A surface made mostly of helices offers a binder few free backbone groups, so side chains must do much of the work, covering greasy patches without leaving nearby polar groups unpaired. That was the problem posed by a DUF305 domain-containing protein from Micrococcales.

Target sequence: MISEDDLPTLEASNGTEASRLFLERMILHHEGAVVTARTHVDDASNTDAVELAQTVIDAQTTEIQEMEDLLADL

The starting design was an 86-residue, three-helix minibinder: SKEKKEKFKIWKDIVDDSLEKFFLNFAKAVAGENKEIKKLFEGYMKTLKEIVKKAPKIAEKIANDNGEVSDREVELIMKLVDSLIN

In silico complex, binder last:
Amino acid sequence: MISEDDLPTLEASNGTEASRLFLERMILHHEGAVVTARTHVDDASNTDAVELAQTVIDAQTTEIQEMEDLLADL
Amino acid sequence: SKEKKEKFKIWKDIVDDSLEKFFLNFAKAVAGENKEIKKLFEGYMKTLKEIVKKAPKIAEKIANDNGEVSDREVELIMKLVDSLIN
């Protein structure tokens, strides 16, 4: 029988696996977005569009590192 | 052109809806179990919303210039946003 004392343990196990799945999928997603943004910087001539793509690269590269750090600490 | 502006407006509405659904689904799934991941996700969504707000304005300015270069530049912006939300 599951007691109230058992719920935090079960939730922590499920939460850890959910967190791992989220981090792994978001890292792959971000890496793809960075590739797309780098292609955009190379191909675009409009300076506002290039700046937007560079903002994506900078933000998401930082987020990849943060997610990799969190994933390692799970 | 008017057709391009209507197509772009429909795309922006789809992007906004996809963004809201993604945030709500993730927040329900993981938000209460890992405080650091929740904080990272909130920061990510804030940045994503800012990009989604800026991209249509840039694309509209480019589209007003008319021309094949303008069409390609708009397509690149739409592709960039699609890569962020899919």

All structures and changes in binding were predicted by computer, not measured in the lab. Each step mutated the incumbent, the best design so far, and only an improvement replaced it. Mutated residues are always the binder's, and their contact partners are the target's.

Step 1 made Phe22→Asp/Lys28→Arg in the first helix. The binder's Phe22 had rested on target Met26, while Lys28 had no stable partner. In the model, the pair appeared to improve binding, and it was kept. Asp22 only grazed Met1 and Arg28 found no lasting contact, so the interface did not explain the gain.

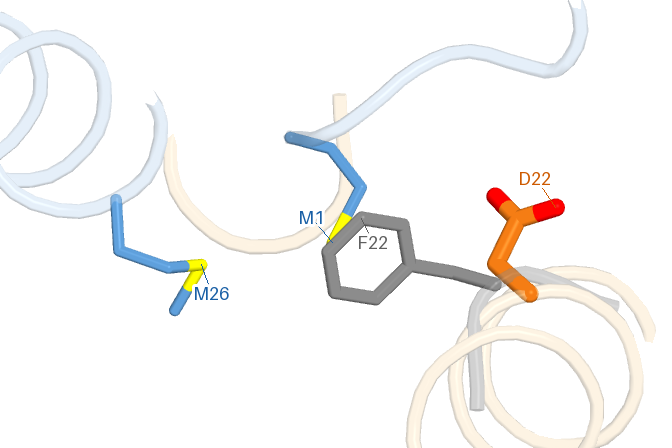
Phe22→Asp near target Met1 and Met26, with the old side chain gray, the new one orange and target residues blue. These views use one predicted model apiece and draw its polar contacts as dashes; a bond that most other predictions lack is treated as absent in the text.

Step 2 made Glu73→Tyr/Asn86→Ser. Glu73, in the third helix, had hydrogen-bonded to the target loop at Ser45 and Asn46, and the terminal Asn86 had bonded to Met1, backbone to backbone. The expectation was that binding weakened greatly. The binder could no longer be placed reliably, perhaps because tyrosine cannot mimic a carboxylate's hydrogen bonds.

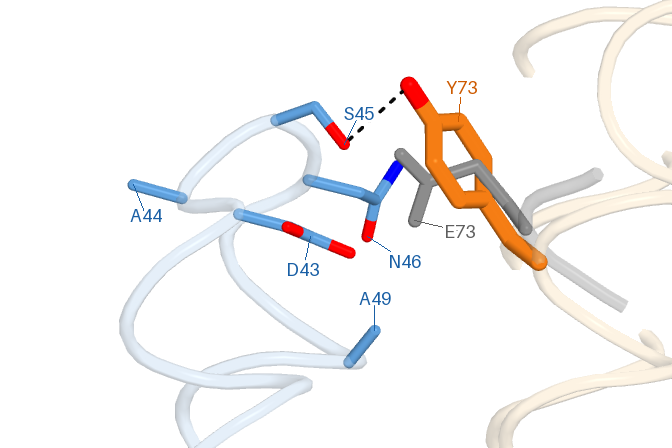
Glu73→Tyr beside target Ala44, Ser45 and Asn46.

Step 3 made Glu33→Lys/Leu40→Trp. Glu33, in the first helix, had no steady partner, and Leu40, in the second, lay against Glu66 and Met67. The pair seemed to help predicted binding greatly and entered the incumbent. Trp40 spread across target Phe22, Met26, Glu63, Glu66, Met67 and Leu70, and hydrogen-bonded to Glu66. Lys33 bonded to the backbone of Leu10, Glu11 and Ser13. The indole probably filled space that leucine left empty, while the amine suited exposed carbonyls, but their contributions were not separated.

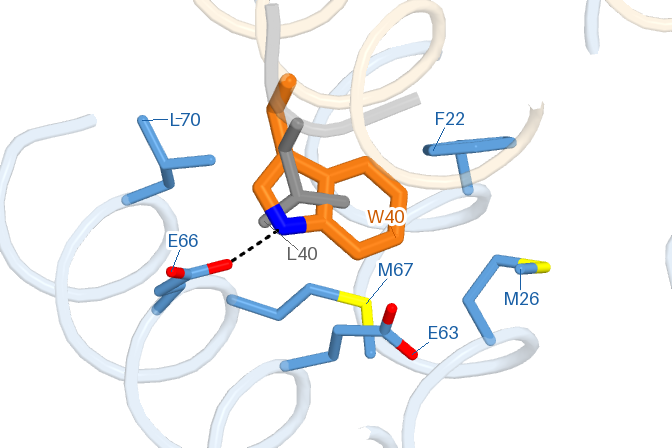
Leu40→Trp among target Phe22, Met26, Glu63, Glu66, Met67 and Leu70.

Step 4 made Asn25→Asp/Lys35→Pro/Ser83→Ala. Asn25 had touched Leu7, Lys35 had no regular partner, and Ser83 had met Thr36 and bonded through its backbone to His29. The modelled hold on the target was looser than the incumbent's. Asp25 left Leu7, and Ala83 kept Thr36 but not the His29 bond. Pro35 may also have disturbed the second helix.

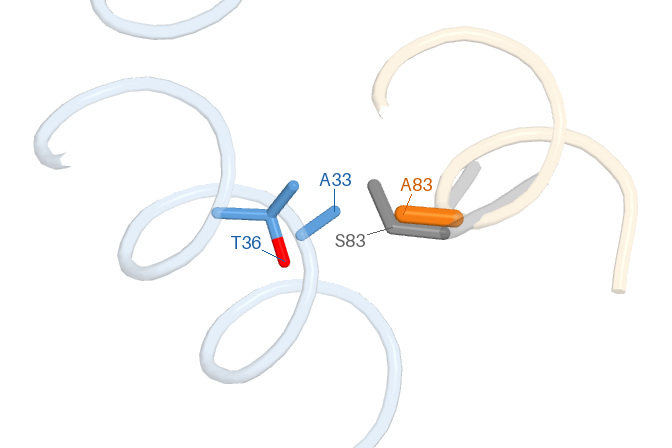
Ser83→Ala near target Ala33 and Thr36.

Step 5 made Lys79→Pro/Leu80→Ile in the third helix. Lys79 had brushed Thr36, while Leu80 nestled among Ala37, His40, Leu52, Ala53 and Val56. With these in place, the binder was predicted to fall far short of the incumbent. Pro79 met His40, and Ile80 lost Leu52. Proline lacks the amide hydrogen a helix needs, so it may have distorted this stretch.

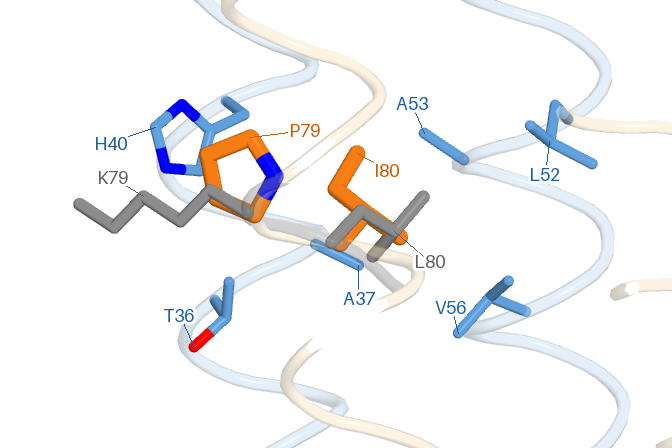
Lys79→Pro/Leu80→Ile against target Thr36, Ala37, His40, Leu52 and Val56.

Step 6 made Phe26→Tyr/Leu80→Ile. Binder Phe26 had leaned on target Phe22, and Leu80 had occupied the pocket just described. Set against the incumbent, computed binding was inferior. Tyr26 shifted to Leu7, and Ile80 again missed Leu52. Isoleucine branches closer to the backbone than leucine, which plausibly fitted the pocket less well.

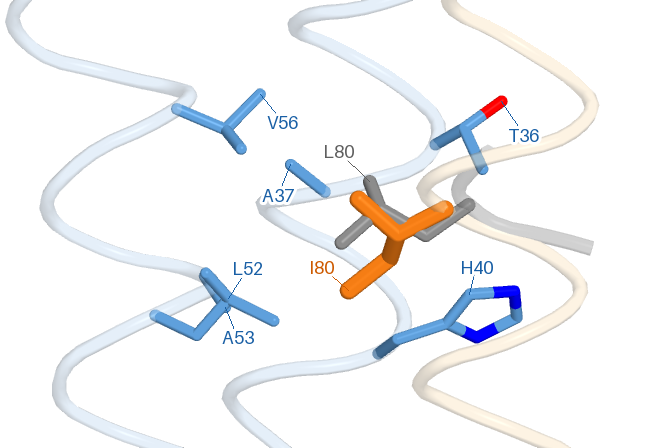
Leu80→Ile among target Ala37, His40, Leu52, Ala53 and Val56.

Step 7 made Ile58→Leu/Lys61→Pro in the second helix. Ile58 had covered Asp48 and Leu52, and Lys61 had formed a salt bridge with Asp48. The model appeared to make this a worse binder. Leu58 retained both partners, but Pro61 had none, making the lost charge pair or helix strain the likelier cause.

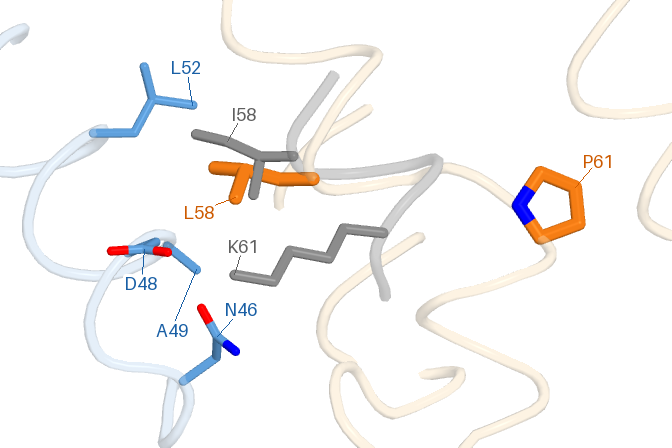
Ile58→Leu/Lys61→Pro facing target Asp48 and Leu52.

Step 8 made Ile62→Pro/Arg72→Tyr. Ile62 had rested on Asn46, and Arg72 had hydrogen-bonded to the backbone of Asp43. The forecast was weaker binding. Pro62 lost contact and Tyr72 merely skimmed Asp43, so either could have loosened the grip around this target loop.

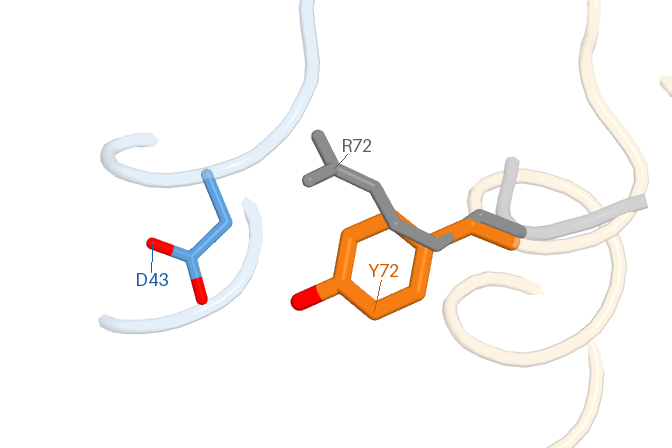
Arg72→Tyr beside target Asp43.

Step 9 made Ala55→Gly/Leu80→Asn. Ala55 had just reached Leu52, and Leu80 had filled the pocket beside it. The pair seemed to hurt predicted binding badly. Gly55 still grazed Leu52, but Asn80 retained only Ala37. An amide is costly to bury among hydrocarbon side chains, and glycine may also have made the helix less stable.

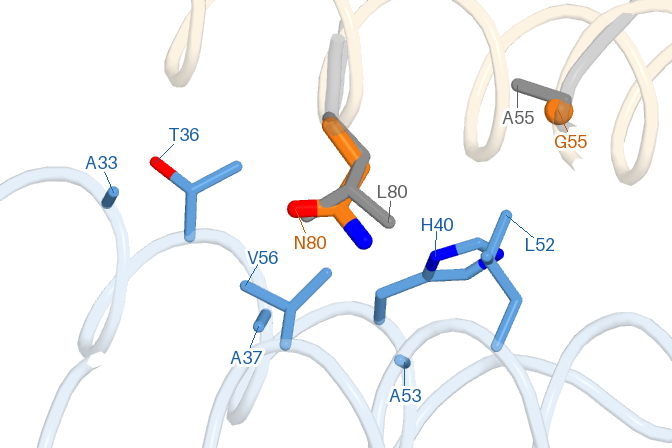
Ala55→Gly/Leu80→Asn near target Ala37, Leu52, Ala53 and Val56.

Step 10 made Phe26→Leu/Leu76→Phe/Ser83→Asp. Binder Phe26 had touched target Phe22, Leu76 had spanned His40, Asp43 and Ala44, and Ser83 had met His29 and Thr36. The computed grip was looser than the incumbent's. Asp83 preserved its contacts, but Leu26 moved to Ile2 and Phe76 kept only His40. A larger side chain thus reached fewer partners, perhaps because its rigid ring fitted poorly.

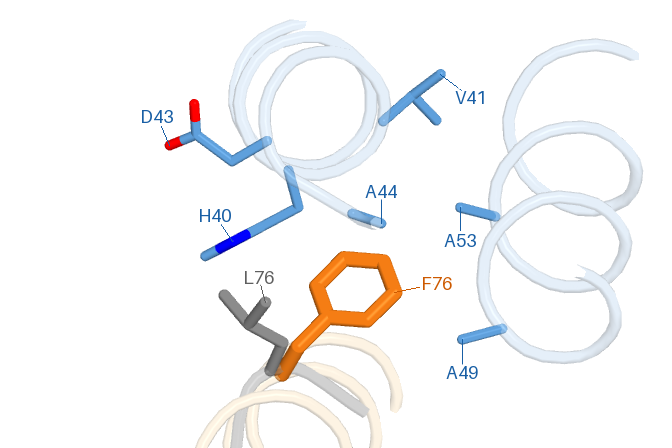
Leu76→Phe beside target His40, Asp43 and Ala44.

Step 11 made Ile77→Thr/Lys79→Pro. Ile77 had lain against His40 and Ala49, with Lys79 at the edge of Thr36. In prediction, this binder greatly underperformed the incumbent. Thr77 only brushed His40 and Leu52, Pro79 had no stable partner, and neighboring Leu76 lost Asp43 and Ala44. Reduced nonpolar bulk and a disturbed helix were both plausible causes.

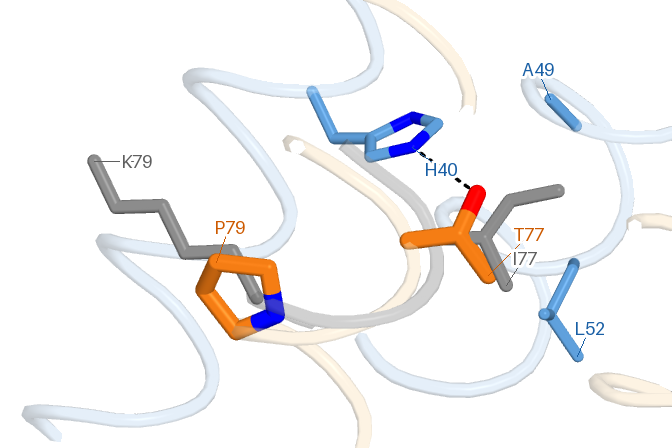
Ile77→Thr/Lys79→Pro near target His40, Ala49 and Leu52.

Step 12 made Arg28→Trp/Ile51→Tyr. By now Arg28 had a salt bridge with Glu11, while Ile51 touched Thr55 and Val56. Modelled binding proved inferior to the incumbent's. Tyr51 exchanged Thr55 for Leu52, and Trp28 found no partner. Giving up the charge pair may have been the cost.

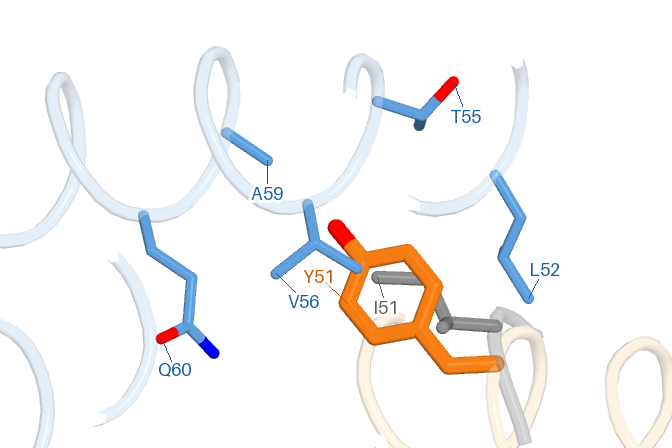
Ile51→Tyr facing target Leu52, Thr55 and Val56.

Step 13 made Ile37→Asn/Leu76→Lys. Ile37, in the second helix, had covered target Ser19, Phe22 and Leu23, and Leu76 had covered His40, Asp43 and Ala44. In the model, the pair appeared to leave the binder far worse, with no dependable placement on the target. Putting polar groups into both packing sites probably removed much of the drive to exclude water.

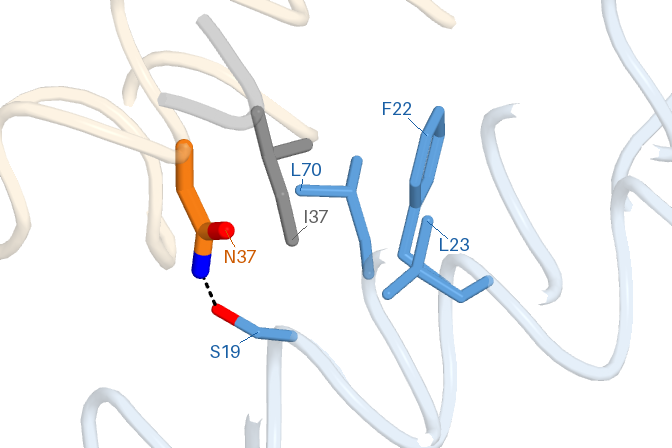
Ile37→Asn near target Ser19, Phe22 and Leu23.

Step 14 made Asp22→Asn/Asn25→Asp/Ile85→Val. Asp22 had touched Met1, Asn25 had touched Leu7, and Ile85 had grazed Met1. The prediction was stronger binding, and this became the incumbent. All those contacts persisted, and Asp25 now sat near the like-charged Glu4, so the contacts offered no clear reason. Asp25 had also appeared in the weaker variant of step 4, a reminder that grouped mutations cannot be credited individually.

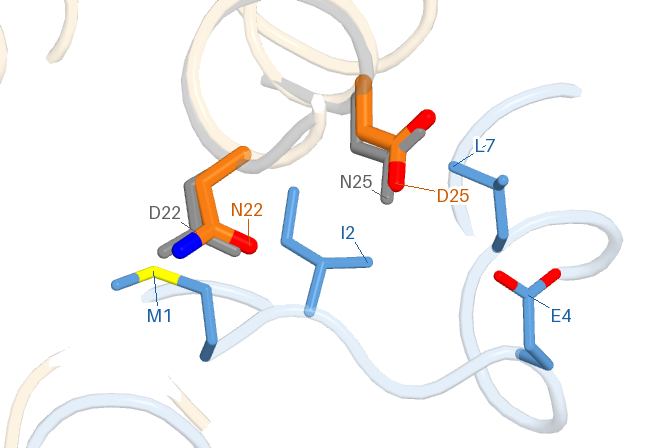
Asp22→Asn/Asn25→Asp near target Met1, Glu4 and Leu7.

Step 15 made Glu36→Pro/Trp40→Tyr in the second helix. Glu36 had skimmed Leu70, and Trp40 had stretched from target Phe22 and Met26 to Glu66 and Leu70. The pair seemed to do great harm to computed binding. Tyr40 bonded to the backbone of Glu63 but lost Phe22, Met26 and the Glu66 hydrogen bond. Like leucine, it seemed too small to span the site, although Pro36 may have shared the blame.

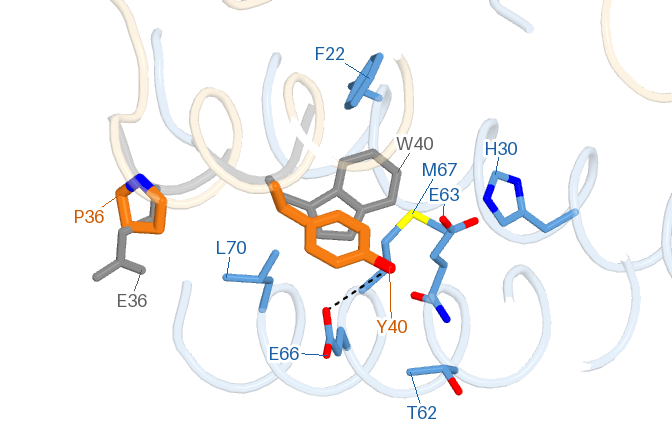
Glu36→Pro/Trp40→Tyr among target Phe22, Glu63, Glu66, Met67 and Leu70.

Step 16 made Asp25→Leu/Ile62→Trp. Asp25 had sat by Glu4 and Leu7, and Ile62 against Asn46. The predicted hold was looser than the incumbent's. Leu25 touched Ser3, Glu4 and Leu7, but Trp62 lost Asn46, and a salt bridge from binder Lys21 to Glu4 disappeared. These losses may have outweighed any relief of charge repulsion.

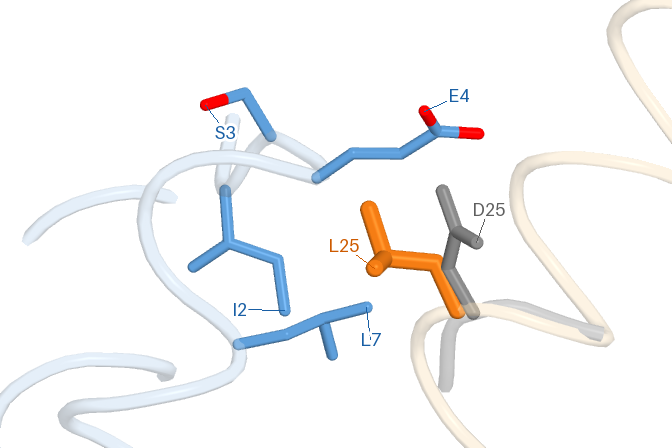
Asp25→Leu beside target Ser3, Glu4 and Leu7.

Step 17 made Asn34→Asp/Leu80→Ile/Ser83→Ala. Asn34, in a binder loop, had hydrogen-bonded to Ser19, Leu80 had filled its pocket, and Ser83 had met His29 and Thr36. The modelled binder underperformed the incumbent. Asp34 and Ala83 kept those contacts, and Ala83 added Ala33. Ile80 gained Thr36 but once more missed Leu52, consistent with a preference for leucine's shape.

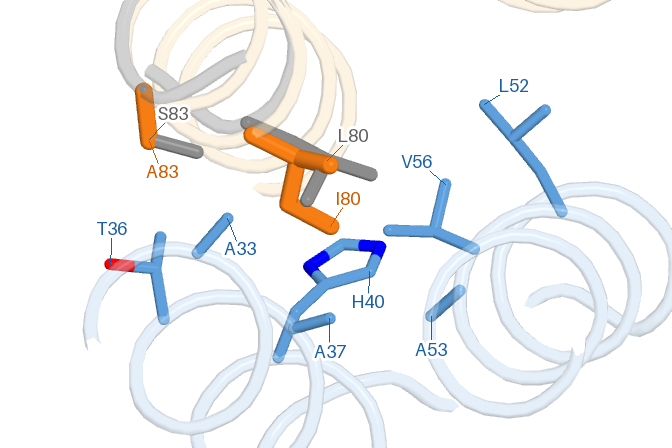
Leu80→Ile/Ser83→Ala against target Ala33, Thr36, Ala37, Leu52 and Val56.

Step 18 made Asn34→Asp/Asn86→Leu. Asn34 had bonded to Ser19, while Asn86 lightly touched Met1 and His29. Compared with the incumbent, predicted binding was inferior. Asp34 kept its bond and Leu86 still brushed Met1, leaving the result largely unexplained. Added negative charge may have been unwelcome on this acidic target.

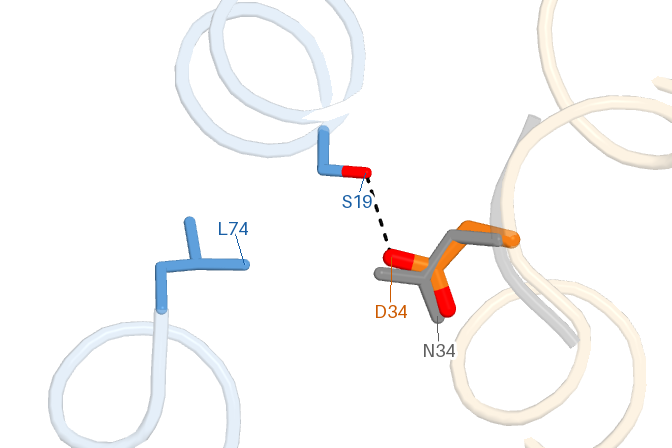
Asn34→Asp near target Ser19 and Leu74.

Step 19 made Asn22→Asp/Glu73→Gln/Asn86→Leu. Asn22 had touched Met1, Glu73 had bonded to the Ser45 side chain and the backbone of Ser45 and Asn46, and Asn86 had grazed Met1 and His29. In the model, binding appeared far worse. Asp22 stayed on Met1 and Leu86 brushed His29, while Gln73 kept only the hydrogen bond to the Ser45 backbone. Together with step 2, this suggested that the loop preferred a carboxylate, though neither step isolated it.

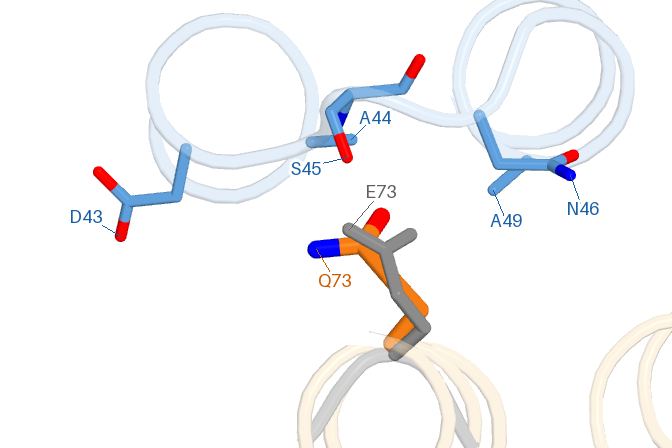
Glu73→Gln beside target Ala44, Ser45 and Asn46.

The best design was therefore that of step 14, carrying Phe22→Asn/Asn25→Asp/Lys28→Arg/Glu33→Lys/Leu40→Trp/Ile85→Val. It was predicted to bind far better than the starting design, with a confidently modelled interface.

Its sequence was: SKEKKEKFKIWKDIVDDSLEKNFLDFARAVAGKNKEIKKWFEGYMKTLKEIVKKAPKIAEKIANDNGEVSDREVELIMKLVDSLVN

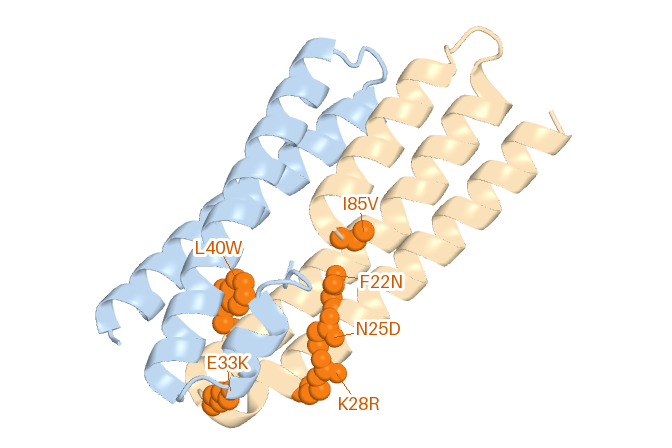
The final complex, with the target pale blue, the binder pale orange and side chains that differ from the start as orange spheres.

Although every lesson came from grouped mutations, the predictions favored covering two largely nonpolar patches. Around target Phe22, Met26 and Met67, they favored the broad indole of binder Trp40, flanked by Ile37 and Phe26. Between target His40 and Val56, they favored the aliphatic Leu76, Ile77 and Leu80, with Leu80 reaching Leu52.

At the edges, they favored matched polar groups: binder Glu73 at the Ser45 loop, Lys33 at the backbone around Glu11, and Arg28 and Lys61 opposite Glu11 and Asp48. They disfavored variants that placed proline in the helices, put polar side chains into the packing sites, or traded a charged partner for aromatic bulk.